User: The target is the iron dependent repressor metal binding and dimerisation domain-containing protein from Caldivirga, possibly just one domain of it.

Target sequence: MVDLEDITVRELEYLRVINEEDSPISITSLSRKLGRSASSVYEEVNHLISKGLVCKGPEGVYLSSDGKMLLELVDNSHRIIETWLVGLGFSVDEACRLASKMETTMPIEVLRKLYEKIGKPRSCPHGKPITFSSTVINKA

Starting nanobody: EVQLVESGGGLVQPGRSLTLSCAASGFTVSSYYMGWYRQAPGKQRELVAAIFDDFTEYADSVKGRFTISRDNAKNSIYLQMNSLRPEDTALYYCAANDLTSDTWYWGQGTQVTVSS

Computed backbone of the complex, before any changes:
């Protein structure tokens, strides 16, 4: 079971970089991309493995099914919040900045009600699709 | 000394089931990232299933048919393979990784052959 409230900004940064690769990424490559020491990267990757969000293989690390699902949920959370904030009168740039601060703190049940309240938009102010389905919402 | 010993392979007809076992020594299976990998002739070795703590992951090709499990008392992991298909034919390896190092330990493999 995947929940937005279980992930930190640092953890999310790691998941996003790992997800950019179509194949497993080594600790060395991840260290380079994140600009952090290999030991720090190793510890955080092991933490993410212990949360079931990252898998380990002989050729490197990659996202689990839950890790991919979590990233999709975070992206849609951001887009819903951003759309809501623009509707409140924030500029697109400011709405994006504020949504980034809120995207992992919104309980799924609150996010669902917000999504419905703002009219179930098909896209965010940046034109990105919102793929927030009732199935994903109800898996919390 | 870390050792992984696979067993349970064999020749079976399509649609039948097999259970693979991997007995570990030299470490505690609950402390390691454990998995089953397979390699068919002429193909690259691929993940079949992995287990760590309460989490499992499966290759898409085996989801719903294969189940990985762990028995801490026997220090072993298992792979229950149901609804076997000819494309499941491969040498199946038990693998383990110490989360404190990059070292992977491998068994010698057990052959699974699915044919009429």
């Amino acid at each position: 079971m995947v929940d937005l409230e279980d992930i930190t900004v640092r953890e999310l940064e790691y998941l996003r970089v790992i997800n950019e690769e179509d194949s497993p990424i080594s600790i060395t490559s991840l260290s380079r991309k994140l600009g952090r020491s290999a030991s720090s990267v190793y510890e955080e990757v092991n933490h993410l493995i212990s949360k079931g969000l990252v898998c380990k293989g002989p050729e490197g690390v990659y996202l689990s099914s839950d890790g991919k699902m979590l990233l999709e949920l975070v992206d849609n959370s951001h887009r819903i919040i951003e759309t809501w904030l623009v509707g409140l009168g924030f500029s697109v740039d400011e709405a994006c900045r504020l949504a980034s601060k809120m995207e992992t703190t919104m309980p799924i049940e609150v996010l669902r009600k917000l999504y419905e309240k703002i009219g179930k938009p098909r896209s965010c102010p940046h034109g990105k699709p919102i793929t927030f389905s009732s199935t994903v919402i109800n898996k919390a | 000394e870390v050792q992984l010993v696979e067993s349970g392979g064999g020749l079976v007809q399509p649609g039948r089931s097999l259970t693979l076992s991997c007995a570990a020594s030299g470490f505690t299976v609950s402390s390691y990232y454990m998995g089953w990998y397979r390699q068919a002739p002429g193909k690259q070795r691929e993940l079949v299933a992995a287990i760590f703590d309460d989490f499992t992951e499966y290759a898409d090709s085996v989801k719903g048919r294969f189940t990985i499990s762990r028995d801490n008392a026997k220090n072993s992991i298992y792979l229950q393979m149901n609804s076997l298909r000819p494309e499941d034919t491969a040498l199946y390896y038990c693998a383990a990784n110490d989360l404190t190092s990059d070292t992977w330990y491998w068994g010698q493999g057990t052959q699974v052959t699915v044919s009429s």

How does this design sit on the target?

Advisor: Every structure and binding effect here is computed, not measured. Numbering runs sequentially along each chain, without an antibody scheme.

The binder's CDR3 surrounds target K56: N97 and the S101 backbone hydrogen-bond to it, D102 forms a salt bridge, and L99 and W104 lie against it. In CDR1, Y33 bonds to that lysine's backbone. CDR2 covers target I49 to G52 and reaches S65, while framework Y37 and W106 meet target P58.

User: What happens with F55T/T100M/D102F?

Advisor: This mutant is predicted to bind more weakly. It gives up the ring against target K51 and G52, and the charge paired with target K56. Either loss could matter, but it has no reliable placement, so its new contacts are unknown.

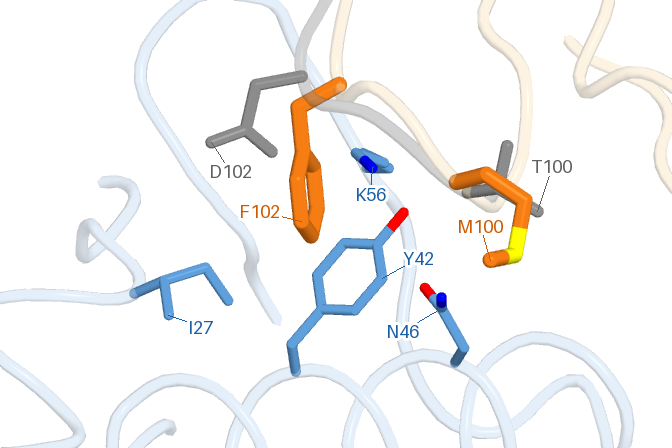
D102F and T100M overlaid on the earlier pose, with old side chains gray, new ones orange, and target I27, Y42, N46 and K56 blue. Here and below, any dashes link polar atoms that lie close in one sampled model; the discussion ignores those that don't recur across predictions.

User: And L99I?

Advisor: Predicted affinity falls. The leucine rests against target I49 and K56, while its backbone hydrogen-bonds to target Y42 and N46. Isoleucine branches closer to the backbone and may disturb that fit, though its position is unresolved.

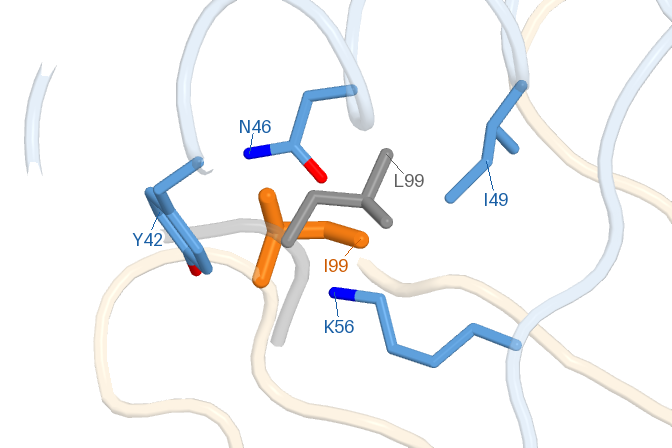
L99I beside target Y42, N46, I49 and K56.

User: What about E57H in CDR2?

Advisor: Predicted binding is about the same, and the swap is not kept. Histidine still touches target C55 and S64, but binder positions 57 and 63 lose their hydrogen bonds to target S65. Those bonds apparently add little net benefit here.

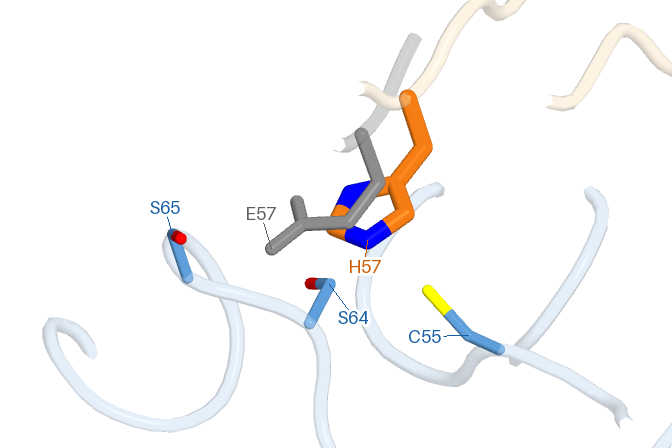
E57H with target C55, S64 and S65.

User: How does L99Y fare?

Advisor: The modelled interaction gets weaker. Tyrosine may be a poor shape for leucine's place beside target I49 and K56, but there is no dependable structure to confirm this.

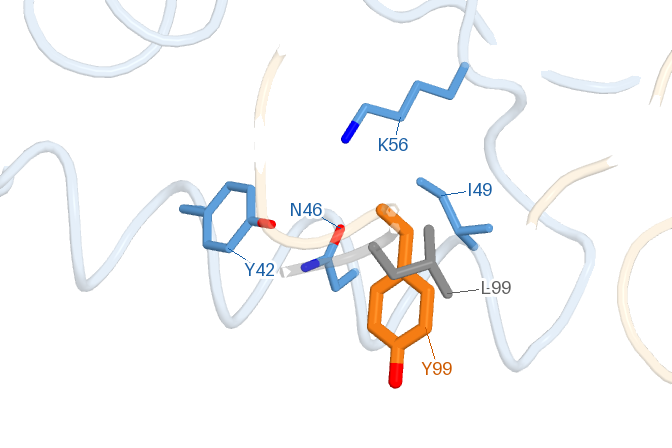
L99Y overlaid on the earlier pose, near target Y42, N46, I49 and K56.

User: What does N97D do?

Advisor: It lowers predicted affinity. Asparagine touches and hydrogen-bonds to target K56, so an acid might seem a natural partner. However, binder D102 already pairs with that lysine, and another negative charge may be costly to bury. The aspartate's contacts remain uncertain.

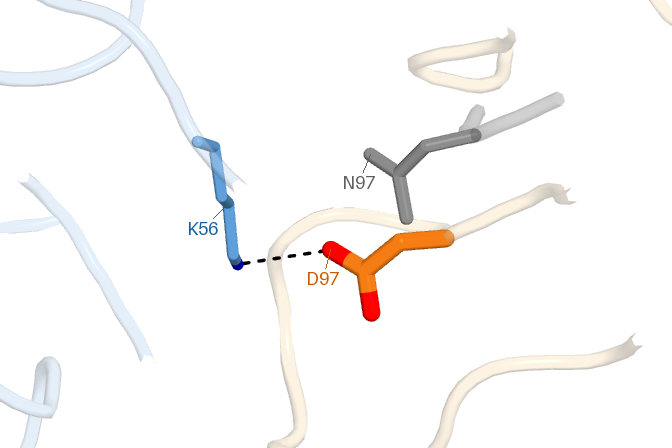
N97D next to target K56.

User: And L99F/T100Y/D102W?

Advisor: Weaker binding is predicted, with no clear docking arrangement. Large rings replace the CDR3 residues whose backbones bond to target Y42, along with the acid facing target K56. Crowding and the lost charge are both plausible causes.

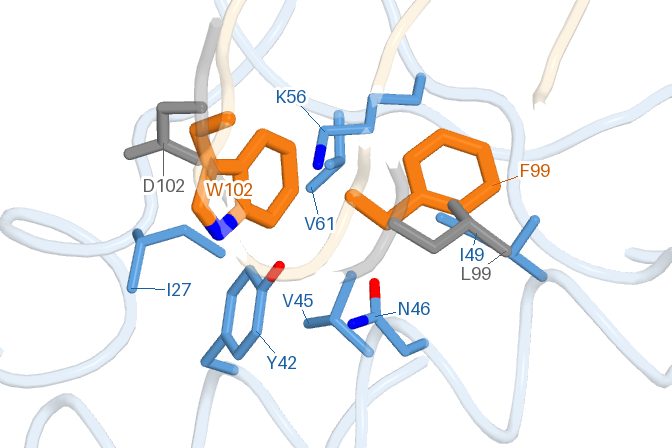
L99F and D102W overlaid on the earlier pose, with target residues including Y42, I49 and K56.

User: What about L99W alone?

Advisor: Predicted affinity drops, and the mutant cannot be placed reliably. Since isoleucine also does worse, the spot beside target I49 and K56 seems to need leucine's particular shape, beyond simply being hydrophobic.

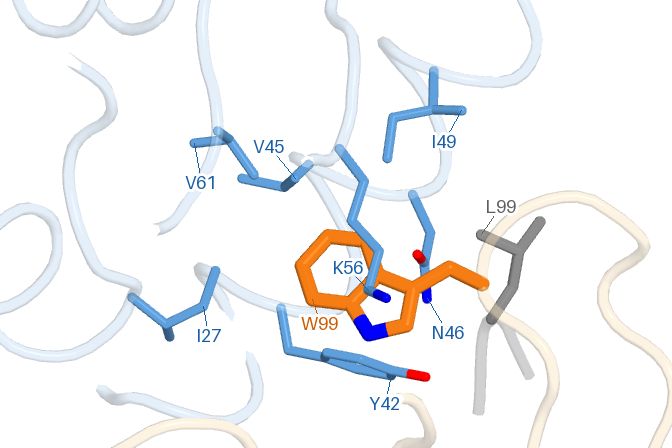
L99W among target residues including Y42, N46, I49 and K56.

User: What happens with F55K/T56K/E57H?

Advisor: This mutant is predicted to bind more tightly and becomes the best design so far. In CDR2, F55 lies against target K51 and G52, whereas the new K55 meets target S50 and G52. Binder H57 touches target G52 and C55, leaving S64 and S65, and the binder's own K56 makes no lasting contact.

Elsewhere, binder L99 settles against target N46, while hydrogen bonds disappear between binder K63 and target S65, and between the CDR3 backbone and target Y42. These contacts do not clearly explain the gain. Added positive charge might suit this acid-rich target, but no single swap can take the credit.

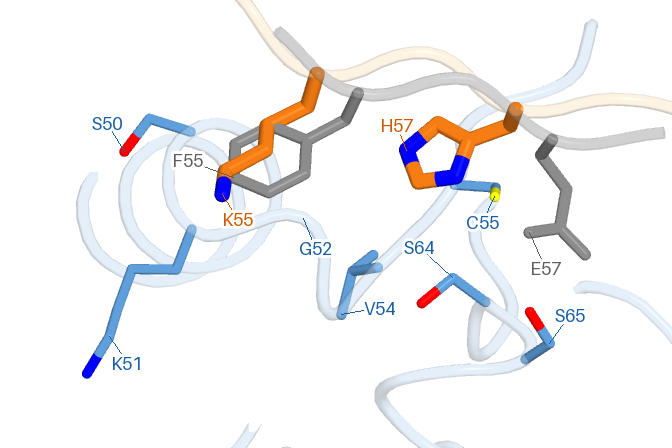
E57H and F55K with target residues including S50, K51, G52, C55 and S65.

User: From that design, what does F52Q/D53S/W104F do?

Advisor: Predicted affinity falls steeply. Binder F52 covers target I49 and S50, binder D53 grazes S50, and binder W104 lies along target K56, G57 and P58. Losing aromatic surface on both patches probably hurts, though the new contacts cannot be established.

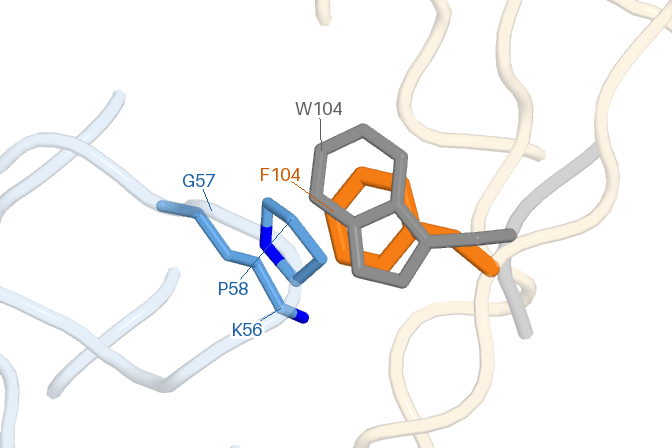
W104F beside target K56, G57 and P58.

User: And H57Y/L99H/W104F?

Advisor: The modelled interaction gets much weaker, with no trustworthy geometry. The swaps enlarge the ring at target G52 and C55, put a polar ring in place of the leucine by target N46, and shrink the ring over target P58. Their effects cannot be separated.

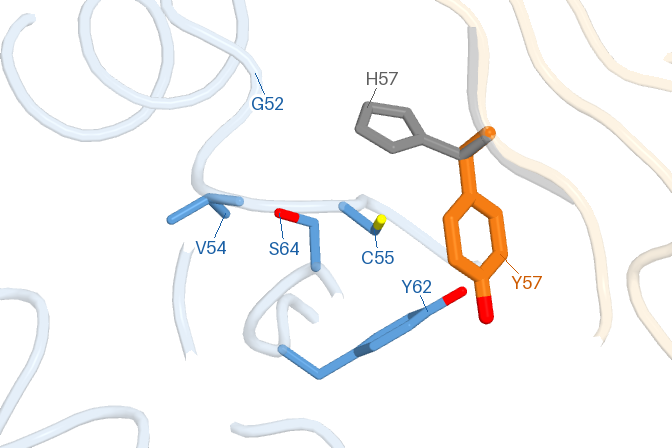
H57Y overlaid on the earlier pose, near target G52, V54, C55, Y62 and S64.

User: How about F52T/K55D/N97W?

Advisor: It is predicted to bind far more weakly. The binder loses its ring on target I49, reverses a charge near target G52, and trades a small hydrogen-bonding partner of target K56 for a bulky one. Without a settled structure, each remains a possible cause.

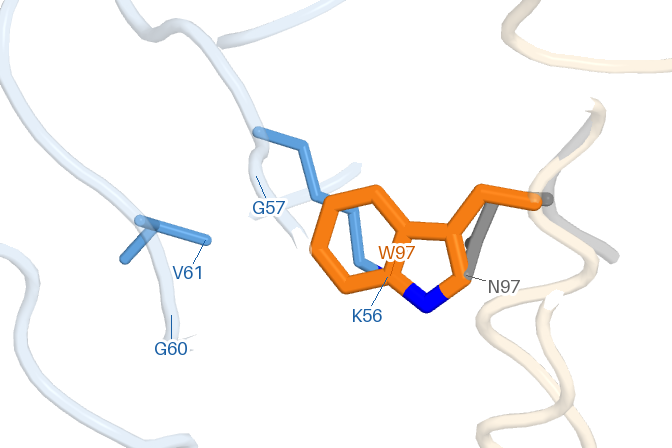
N97W overlaid on the earlier pose, by target K56, G57, G60 and V61.

User: What comes of K55A/N97H/D102G?

Advisor: A large fall in predicted affinity, and an uncertain placement. Alanine has less reach toward target S50 and G52, and histidine may not reproduce asparagine's bond to target K56. Binder D102 only brushes target I27 and Y42 at this stage, but glycine could loosen CDR3.

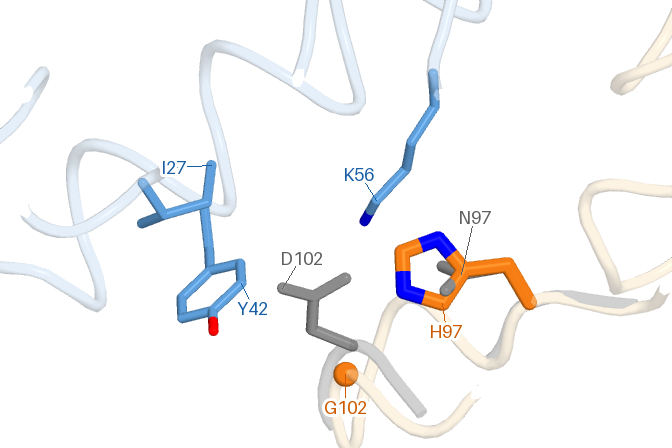
N97H and D102G overlaid on the earlier pose, with target I27, Y42 and K56.

User: And K55H/W104Q?

Advisor: Modelled binding weakens greatly. The lysine by target S50 and G52 goes, as does the broad ring along target K56 to P58, and their replacements cannot be located confidently. Every mutant replacing binder W104 fares much worse, which suggests the ring matters, although it is never swapped alone.

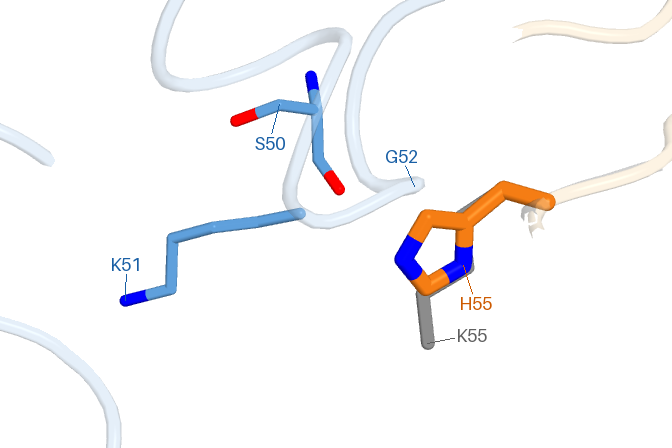
K55H overlaid on the earlier pose, beside target S50, K51 and G52.

User: What does D53K do?

Advisor: Predicted affinity rises sharply, making this the best design so far. Where the CDR2 aspartate hardly reaches target S50, lysine hydrogen-bonds to it, plausibly because it is longer and can donate to the serine.

The bonds from binder K63 to target S65, and from the binder's L99 and T100 backbones to target Y42, also return. Binder N97 loses its bond to target K56, and L99 its packing against target N46. The swap alone accounts for the gain, which may reflect charge or a wider resettling as well as the new bond.

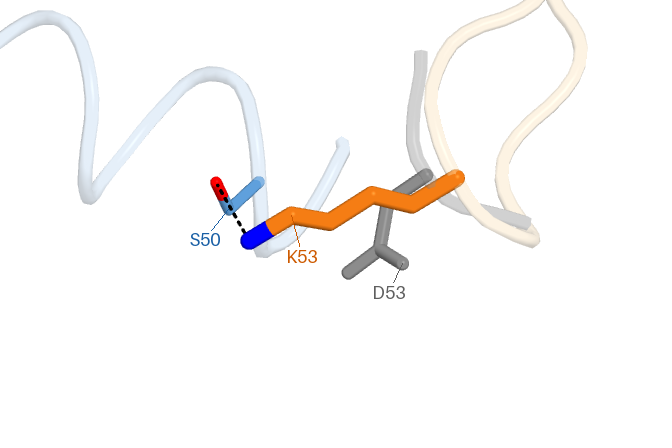
D53K next to target S50.

User: On top of that, what about T100N/S101T?

Advisor: The modelled interaction gets stronger, and both swaps carry forward. Binder position 100 goes from a backbone hydrogen bond with target Y42 to a faint touch, while position 101 only skims that tyrosine before and after. The contacts do not explain the improvement.

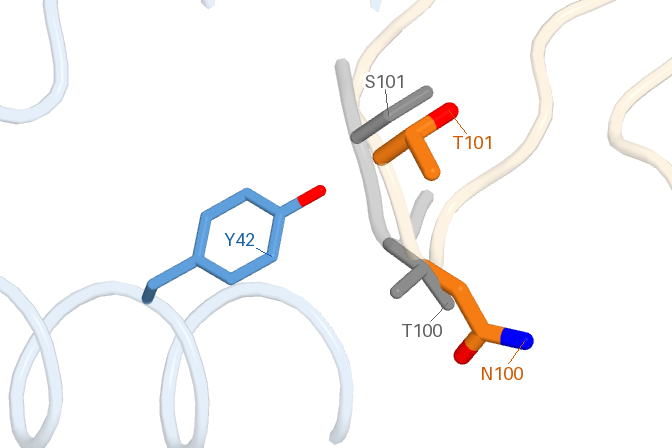
T100N and S101T beside target Y42.

User: And Y33Q/L99Y/D102Y?

Advisor: This mutant is predicted to bind much more weakly and has no well-defined position. All the replaced residues engage target K56: Y33 through packing and a bond to its backbone, L99 through packing, and D102 through a salt bridge, present again in the best design so far. Disrupting that cluster is a likely cause.

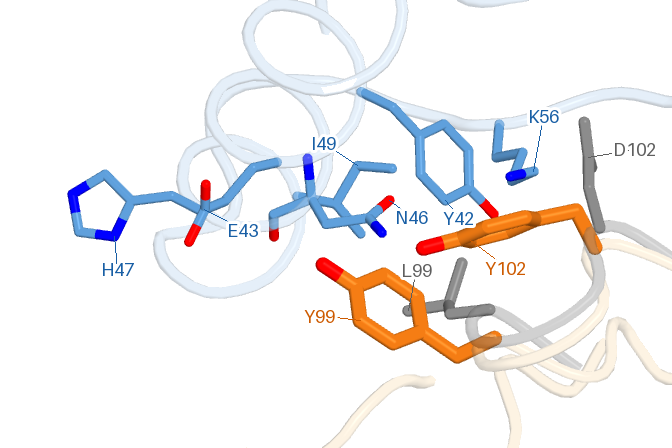
D102Y and L99Y overlaid on the earlier pose, with target residues including Y42, N46 and K56.

User: Which design is best overall?

Advisor: The one carrying D53K/F55K/T56K/E57H/T100N/S101T. It is predicted to bind far more tightly than the start, with moderate confidence in the modelled interface.

Final sequence: EVQLVESGGGLVQPGRSLTLSCAASGFTVSSYYMGWYRQAPGKQRELVAAIFKDKKHYADSVKGRFTISRDNAKNSIYLQMNSLRPEDTALYYCAANDLNTDTWYWGQGTQVTVSS

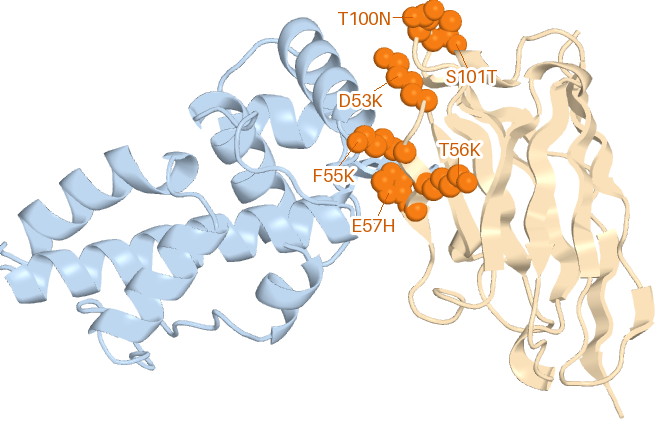
The whole final complex, with the target pale blue, the binder pale orange, and side chains that differ from the start as orange spheres.

User: What does this target want from a binder?

Advisor: The predictions favor enclosing target K56 with the binder's aromatic Y33 and W104, a small neutral N97, leucine at 99 and an acid at 102. They also favor keeping rings at binder 52, against target I49 and S50, and at binder 37 and 106, against target P58. Support for these aromatics and the acid comes from contacts or combined swaps only.

The clearest predicted gain is lysine at binder 53, reaching target S50. The binder's K55, K56 and H57 are favored as a group, as are its N100 and T101.

The predictions argue against isoleucine or large rings at binder 99, aspartate at 97, and combinations that strip aromatic contacts or crowd CDR3 around target K56.